The target was an ABM domain-containing protein from Micromonosporaceae.

Target sequence: MLTLINEFTVTGDVDEFLAVLEDFNKYMSTQPGSGGYRLLRSTRRPGVFVELADWESAEAHQAAVRSEGFLPLVARLRPLVEKSVPDLYETLRVEETVAG

Starting nanobody, numbered sequentially along the chain: QVQLQESGGGLVQAGGSLRLSCAASGGTISTYFMGWFRQAPGKEREFVAASSGSSGSTYYADSVRGRFTISRDNAKNTVYLEMNSLKPEDTAVYYCAALENDDGNYGALHMSDFWGQGTQVTVSS

This is the structural model for those sequences.
């Protein structure tokens, strides 16, 4: 399981960004090897968001970004955000606090 | 590094037609995802149409589907937007963009993008 981390700096309408990103995330969730996602908003930098999306493999992610439905969604999203450099990460450590 | 120049904009009556051209230099368009975007005064830039270089697939915003046609001529290194049945709400600056597919390893927002300076389209009622 790999995690794709993508930082968005929104330069357009935030409500439109969130709506387009929801369509994007729904599409990507249907792709083979998708493991779900979390969308985070910066508490200190207005308009900055981070998405963490899980993928079973780099190959699964590559197939998803090459699929027919991917680029039209990106084209809708691209004018709303600054260019970013997302990357795939391996999890090296996880430590969870016992609930309570 | 690819450079893009739009042309063909102008003033046209509602119901009329225009053809926009986007000439590329400093690189070939055959492998790029080529797109048209537009920005009306006081509004954000929005997607209009796109063409995949490798597959030839085309994509359209719902607001222009059936009225606009994107095409390309790789020999001329040029992308076109044929706009028919124009409406006043189509008034905008139209931008051509080239999105470089980086082999797909990291997703679309890793892609290099290159933009032209835009061409004005004004549709009078």
């Amino acid at each position: 399981m790999l995690t794709l981390i993508n930082e968005f700096t929104v330069t357009g309408d935030v409500d439109e960004f969130l709506a387009v990103l929801e369509d994007f995330n729904k599409y990507m969730s249907t792709q083979p090897g998708s493991g779900g996602y979390r969308l985070l908003r910066s508490t200190r930098r207005p308009g900055v968001f981070v998405e963490l999306a899980d993928w079973e493999s780099a190959e699964a992610h590559q197939a998803a970004v090459r699929s027919e439905g991917f680029l039209p969604l990106v084209a809708r999203l691209r004018p709303l955000v600054e260019k970013s450099v997302p990357d795939l990460y391996e999890t090296l450590r996880v430590e969870e606090t016992v609930a309570g | 590094q690819v450079q893009l120049q739009e042309s063909g904009g102008g003033l046209v009556q509602a119901g009329g037609s225009l053809r926009l051209s986007c000439a590329a230099s400093g690189g070939t368009i055959s492998t790029y995802f080529m797109g048209w975007f537009r920005q009306a005064p006081g509004k954000e830039r929005e997607f209009v149409a796109a063409s995949s270089g490798s597959s030839g697939s085309t994509y359209y915003a719902d607001s222009v589907r059936g009225r606009f046609t994107i095409s390309r001529d790789n020999a001329k290194n040029t992308v076109y937007l044929e706009m028919n049945s124009l409406k006043p709400e189509d008034t905008a600056v139209y931008y051509c963009a080239a999105l470089e597919n980086d082999d797909g390893n990291y997703g679309a927002l890793h892609m290099s993008d290159f933009w032209g300076q835009g061409t004005q389209v004004t549709v009078s009622s």

All structures and binding changes were computed predictions, not measurements.

The first variant changed A to Y at position 108 in the binder's CDR3 loop, and predicted binding held. A108 had rested against target F70 and V74, whereas the larger tyrosine reached target L4, F24, H61 and F70. This largely hydrophobic patch appeared to accommodate a ring without rewarding it, and the starting design remained the current lead.

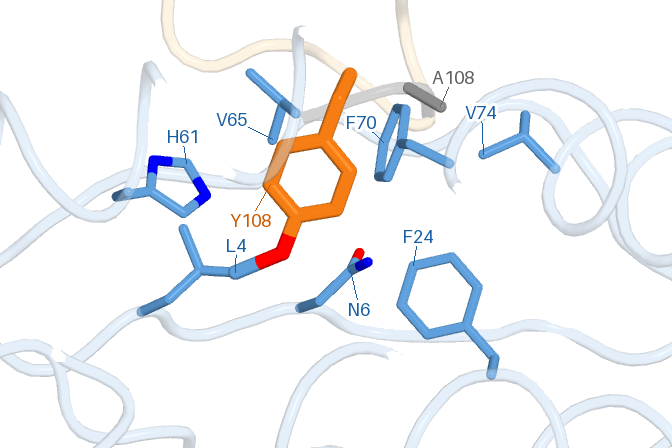
A to Y at position 108, with the old side chain gray, the new one orange and target residues, including L4, F24, H61 and F70, blue. Only one of the repeated predictions is pictured each time, with dashes for its possible hydrogen bonds; some don't hold up in repeat predictions, and the text doesn't count them.

The variant with N to H at position 105 in CDR3 was predicted to bind about as well as the current lead. N105 had made no consistent target contact, which may explain the tolerance, although the variant could not be placed reliably. The substitution was not kept.

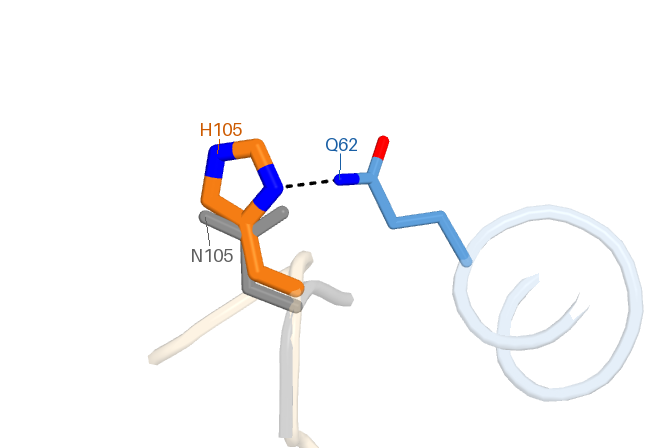
N to H at position 105, shown with target Q62.

The next variant combined Y to I at position 59 in CDR2 with G to T at position 107 and S to G at position 112 in CDR3. The prediction was an impaired binder. Y59 had hydrogen-bonded to the backbone of target E68 and lain against target P72, while G107 and S112 had only grazed the target. Isoleucine cannot form that side-chain bond, but with an uncertain pose and simultaneous substitutions, the loss could not be assigned.

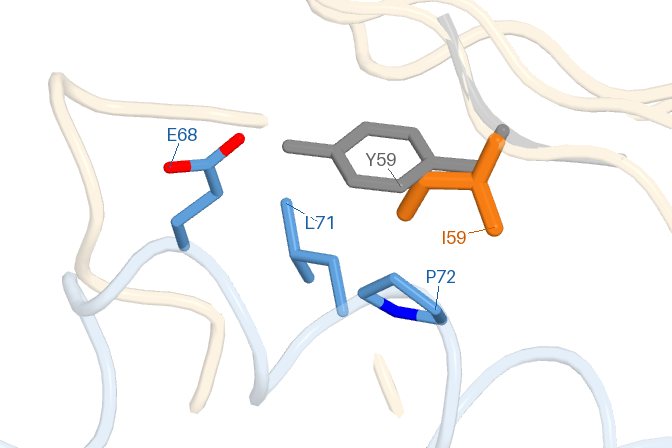
Y to I at position 59, with the variant laid onto the earlier pose beside target E68, L71 and P72.

Swapping F to M at position 33 in CDR1, together with G to P at position 104 and L to G at position 109 in CDR3, left a weaker predicted binder. F33 had contacted target L71, G104 had brushed target Q62, and L109 had sat against target F8 and V81. No dependable pose emerged. Removing the leucine side chain, replacing the ring or stiffening the loop with proline could each have contributed.

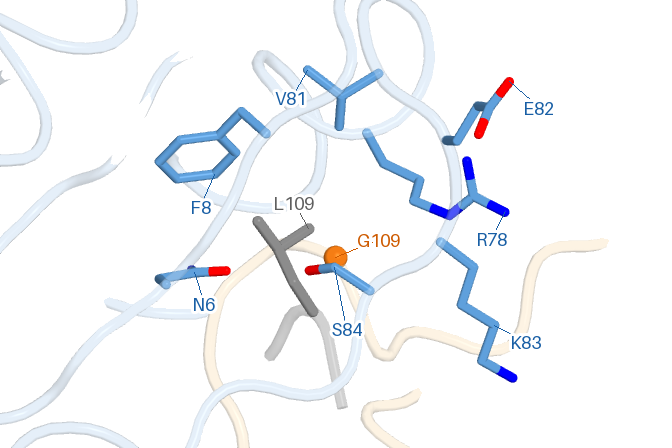
L to G at position 109, with target residues including F8, R78 and V81.

Bearing S to R at position 57 in CDR2, plus G to L at position 107 and H to Y at position 110 in CDR3, the binder was predicted to bind less strongly. S57 had lightly touched target E68, G107 had skimmed target H61, V65 and F70, and H110 had packed against target V85 and P86. Each substitution added bulk, so crowding was plausible, but the variant's placement was too uncertain to show it.

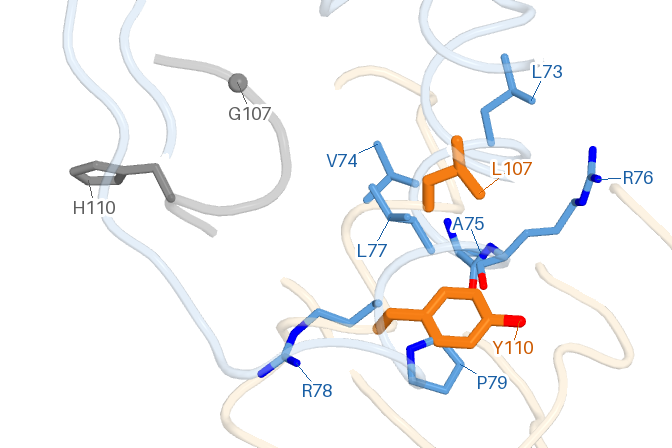
H to Y at position 110 and G to L at position 107, with the variant laid onto the earlier pose and target L73 through P79 drawn.

When Y was changed to H at position 59, predicted binding held. Histidine kept a ring against target P72 but lost the hydrogen bond to target E68. Elsewhere, binder E44 lost both its backbone bond to target D13 and its proximity to the like-charged target E16, and binder Y106 left target D87. The bond to E68 seemed dispensable, and the current lead was unchanged.

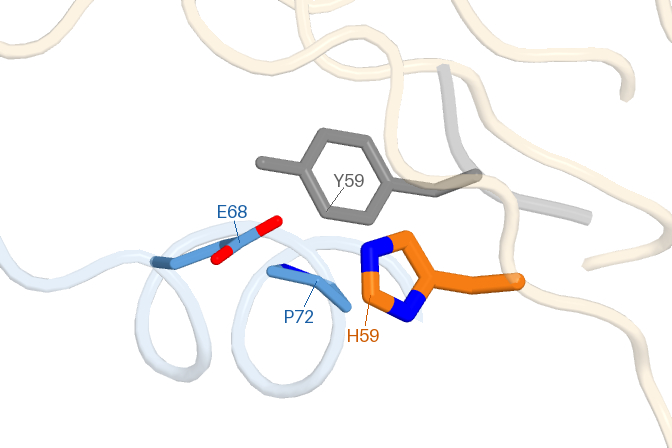
Y to H at position 59, shown with target E68 and P72.

The variant with Y to F at position 59 was about as good a predicted binder as the current lead, and was not adopted. Its pose was unresolved, but phenylalanine lacks the hydroxyl needed to bond to target E68. Together with the histidine result, this suggested that a ring beside target P72 was sufficient.

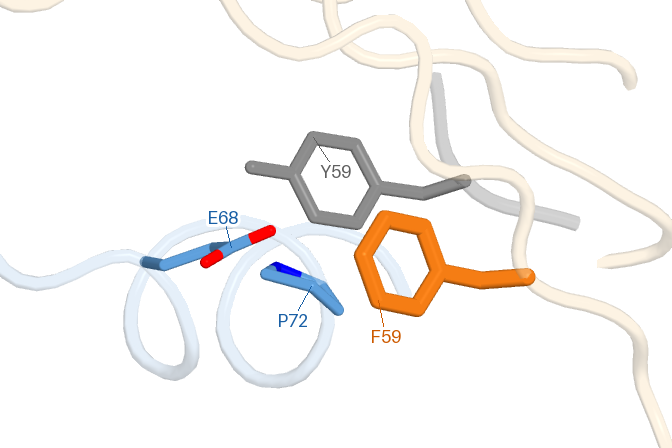
Y to F at position 59, shown with target E68 and P72.

Another variant carried F to L at position 33. Its predicted binding was impaired. F33 had packed against target L71, and no trustworthy pose showed what leucine did instead. Since the earlier methionine-containing variant had also fared worse, this contact may have needed the broad aromatic face as well as hydrophobicity.

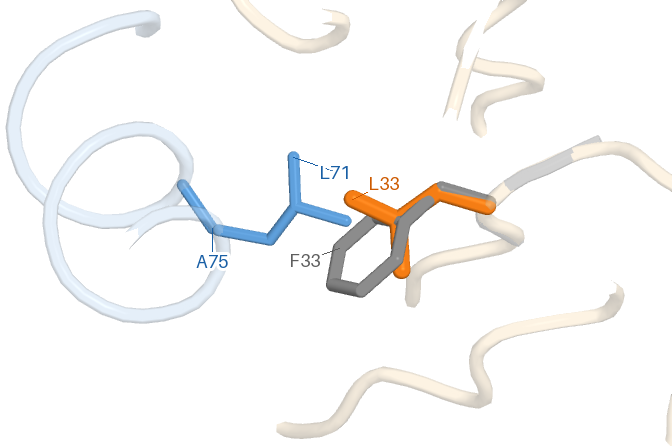
F to L at position 33, with the variant laid onto the earlier pose beside target L71 and A75.

Exchanging G to S at position 107 left an equally good predicted binder, which was not carried forward. Glycine had made only glancing contact with target H61, V65 and F70, and the serine's contacts could not be established. A small side chain seemed acceptable, while threonine and leucine had been tested only in combinations.

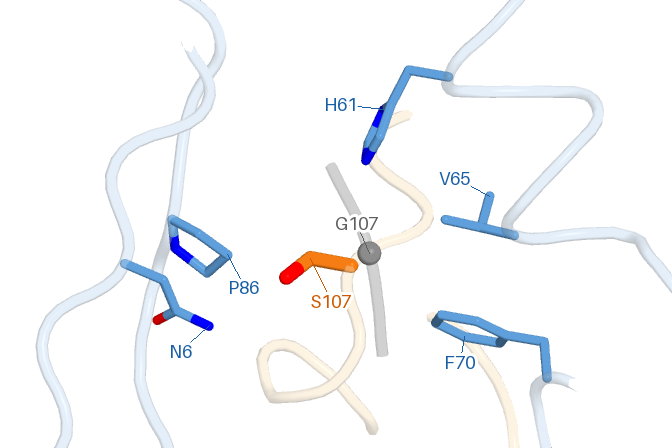
G to S at position 107, with target residues including H61, V65 and F70.

With D to Y at position 113 in CDR3, the binder was expected to bind less strongly. D113 had formed a salt bridge with target R78. The variant's pose was uncertain, but a neutral tyrosine cannot supply that charge pairing, which probably accounted for the decline.

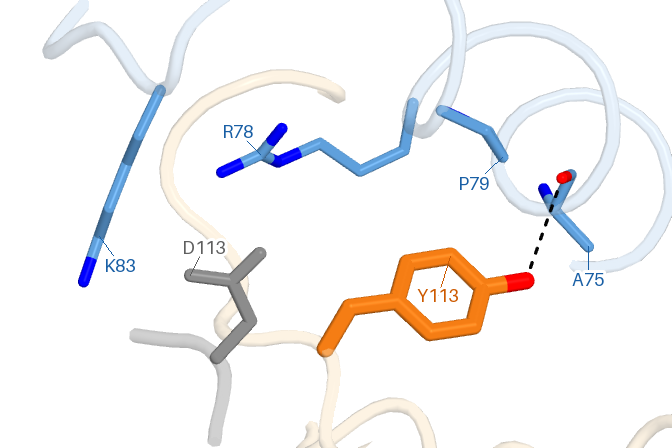
D to Y at position 113, shown with target A75, R78, P79 and K83.

For Y to R at position 106 in CDR3, predicted binding improved. Y106 had lain against target D87, yet arginine made no steady contact, even with that acidic residue. The pose shifted, bringing binder L109 against target D87 and L88 and taking binder A108 off target F70. Binder E44 lost its bond to target D13 and moved away from the like charge of target E16. The benefit therefore appeared indirect, and this variant became the current lead.

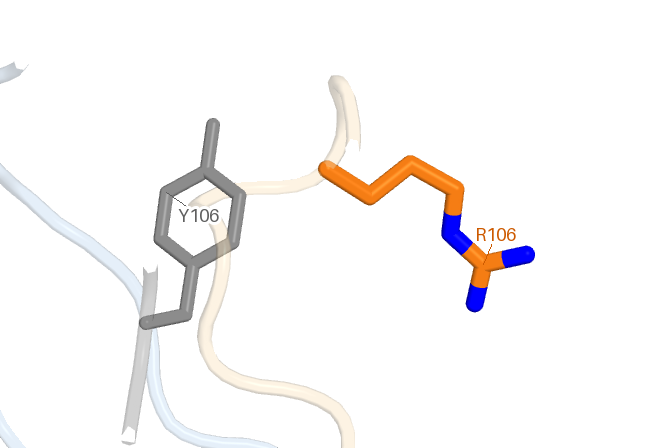
Y to R at position 106, with the old binder laid onto the new pose and no target residue near enough to draw.

The variant combining N to Y at position 101, N to T at position 105 and A to Y at position 108, all in CDR3, was a far worse predicted binder than the current lead. N101 had packed against target V65 and hydrogen-bonded to its backbone. N105 had lacked a stable partner, and A108 had only grazed target H61, Q62 and V65. Loss of the N101 bond was a plausible cause, but the variant had no reliable pose and did not isolate it.

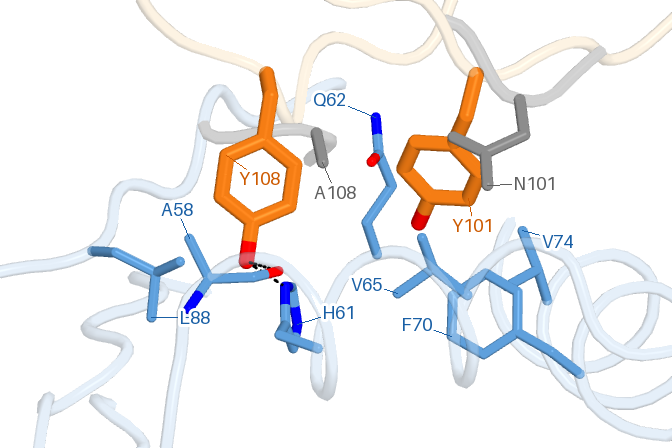
N to Y at position 101 and A to Y at position 108, with target residues including H61, Q62, V65 and F70.

A further variant carried only N to K at position 101. The prediction was weaker binding. Its contacts could not be determined, but the long, charged lysine was probably a poor replacement for a short amide bonded to the backbone of target V65. That reading also fitted the preceding variant.

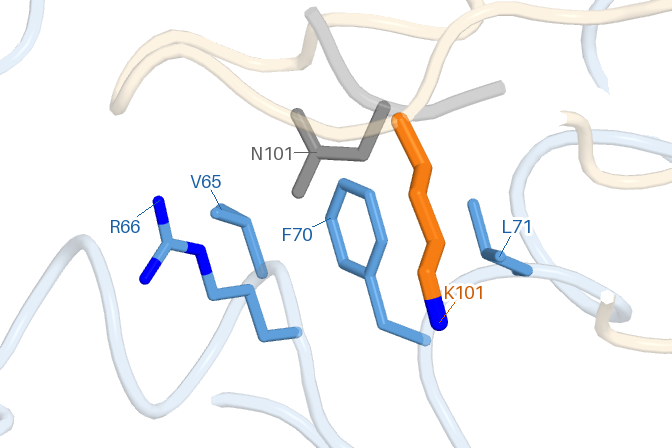
N to K at position 101, shown with target V65, R66, F70 and L71.

Introducing S to K at position 57, L to F at position 109 and M to F at position 111 produced a stronger predicted binder. K57, like serine, only brushed target E68. In CDR3, position 109 exchanged target D87 for H61 and Q62 while keeping L88, and position 111 added target R78 to its contact with V74. Binder H110 moved from target V85 to P86, and binder D113 gained contact with target K83. The rings may have covered this surface more fully, although no single substitution could be credited. All three entered the current lead.

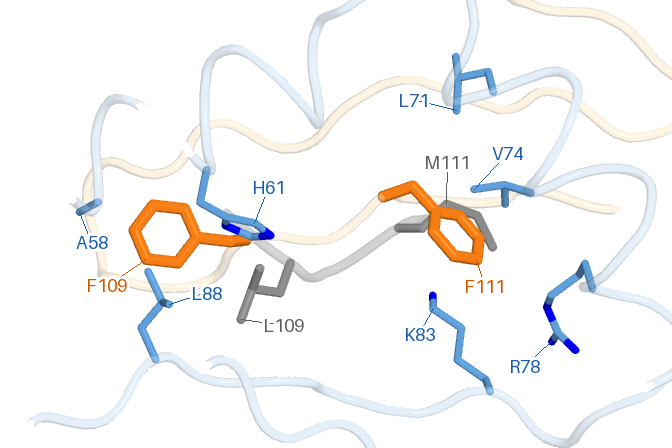
L to F at position 109 and M to F at position 111, with target residues including H61, V74, R78 and L88.

Bearing R to F at position 106, the binder was predicted to bind far less strongly. Where arginine had no steady partner, phenylalanine lightly touched target H61, P86 and L88. Binder F109 gained target F8, but binder N101 lost its packing against target V65 and R66, and binder D113 lost its packing against target K83. Both aromatic residues tried here fared worse than arginine, perhaps because a ring drew the loop toward the target in a less favorable arrangement, whereas a charged side chain could stay in solvent.

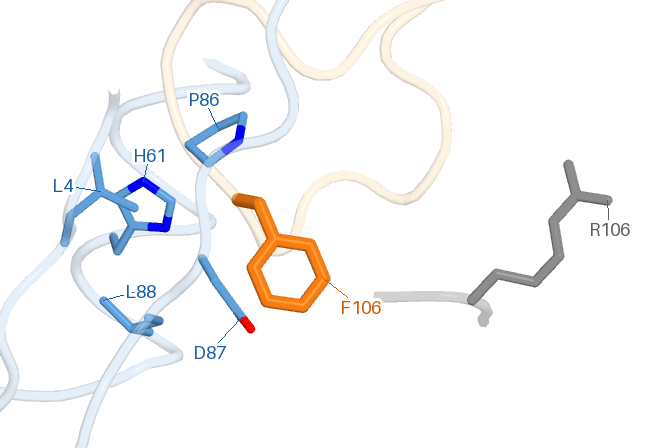
R to F at position 106, with the old binder laid onto the new pose near target residues including H61, P86 and L88.

With the substitution of H to M at position 110, predicted binding improved. Histidine had packed only against target P86, while methionine kept that contact and added target L4, H61, V65 and F70. Its flexible, nonpolar chain apparently fitted this largely hydrophobic pocket better than the polar ring. The variant became the current lead.

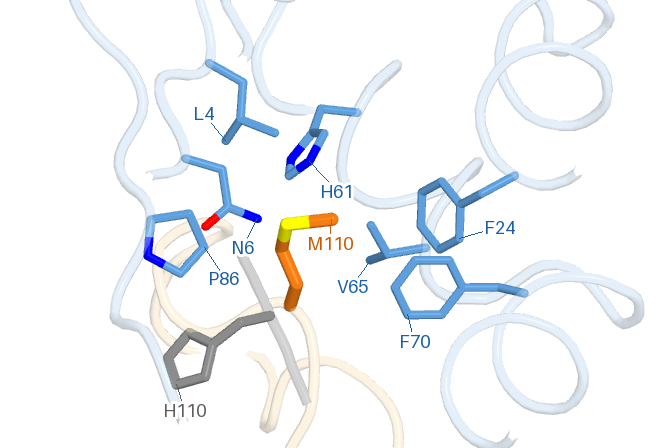
H to M at position 110, with target residues including L4, H61, V65, F70 and P86.

The variant with A to S at position 108 was predicted to be a much worse binder than the current lead. Alanine had by then rested against target D87, whereas serine met target H61 and V65 in a shifted pose. Binder F109 traded target V85 for N6 and F24, and binder E44 gained target D13, but binder M110 lost target L4 and binder N101 lost target R66. The hydroxyl may have rearranged the loop, though the contacts did not fully explain so large a loss. Tyrosine had been tolerated here in the starting design, so the sensitivity probably depended on the surrounding loop.

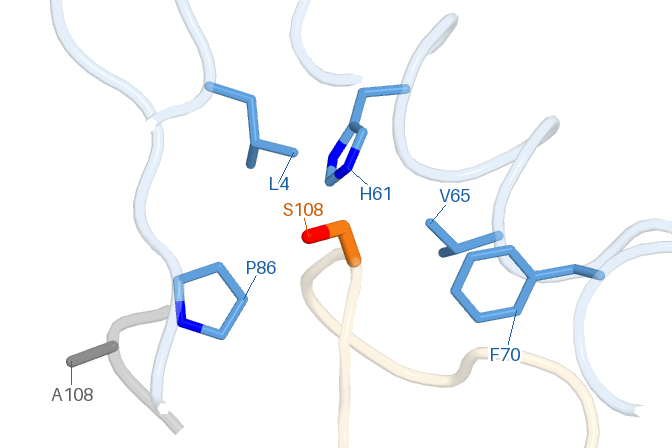
A to S at position 108, with the old binder laid onto the new pose near target residues including L4, H61 and V65.

The next variant carried L to D at position 99 in CDR3. Its predicted binding was severely impaired. Leucine had packed against target V74 and A75, while aspartate found no lasting contact. The pose shifted, and binder F33, F37 and E44 lost target P72, P79 and G12, respectively. Binder F47 gained target L71, and binder E44 formed a salt bridge with target R76 but approached the like-charged target E16. A charge facing this nonpolar helical surface was probably costly.

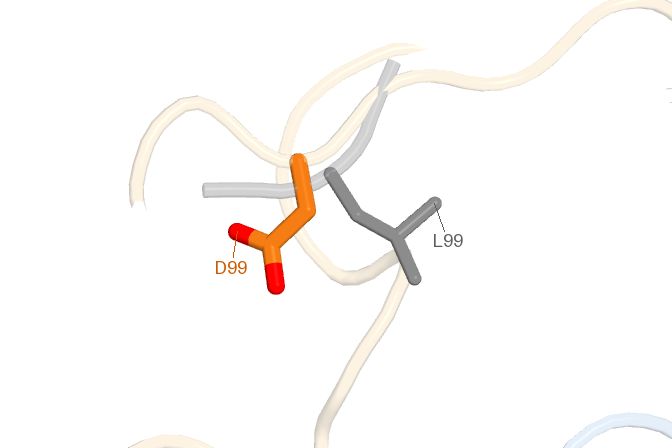
L to D at position 99, with the old binder laid onto the new pose and no target residue near enough to draw.

The best design carried S to K at position 57, Y to R at position 106, L to F at position 109, H to M at position 110 and M to F at position 111. It was predicted to bind far better than the starting design, with moderate confidence in the modelled interface.

Final sequence: QVQLQESGGGLVQAGGSLRLSCAASGGTISTYFMGWFRQAPGKEREFVAASSGSSGKTYYADSVRGRFTISRDNAKNTVYLEMNSLKPEDTAVYYCAALENDDGNRGAFMFSDFWGQGTQVTVSS

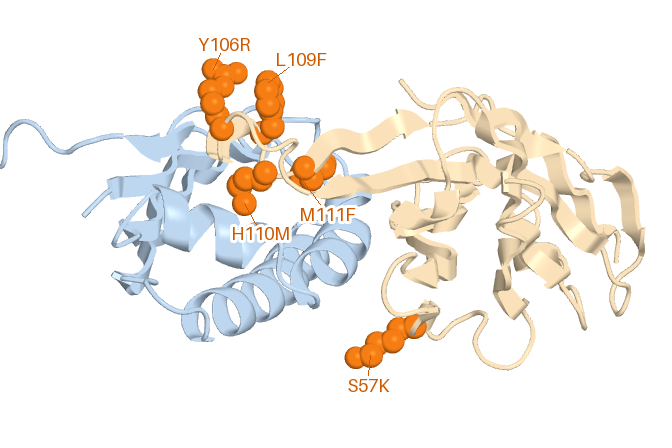
The whole final complex, with the target pale blue, the binder pale orange and side chains that differ from the start as orange spheres.

Overall, the predictions favored a hydrophobic binder face along the target's helical stretch from L71 to P79, supplied by F33, Y59, L99, F111 and the unvaried framework residues F37 and F47. Phenylalanine was preferred at binder position 33, whereas Y, H or F served at position 59. In CDR3, they favored a flexible, nonpolar M110 in the pocket formed by target L4, H61, V65, F70 and P86, with binder A108 and F109 finally lying against target D87 and V85, respectively.

The favored polar contacts were a short amide at binder position 101, bonded to the backbone of target V65, and an acid at binder position 113, paired with target R78 and K83. In the final model, target E68 also formed a hydrogen bond with binder S55 and a salt bridge with binder K57, although K57, F109 and F111 were supported only as a group. Arginine was preferred at binder position 106 despite having no steady contact. The predictions argued against an aromatic residue there, an acid at position 99, serine at position 108 in the final loop, and giving up the polar contacts of N101 or D113.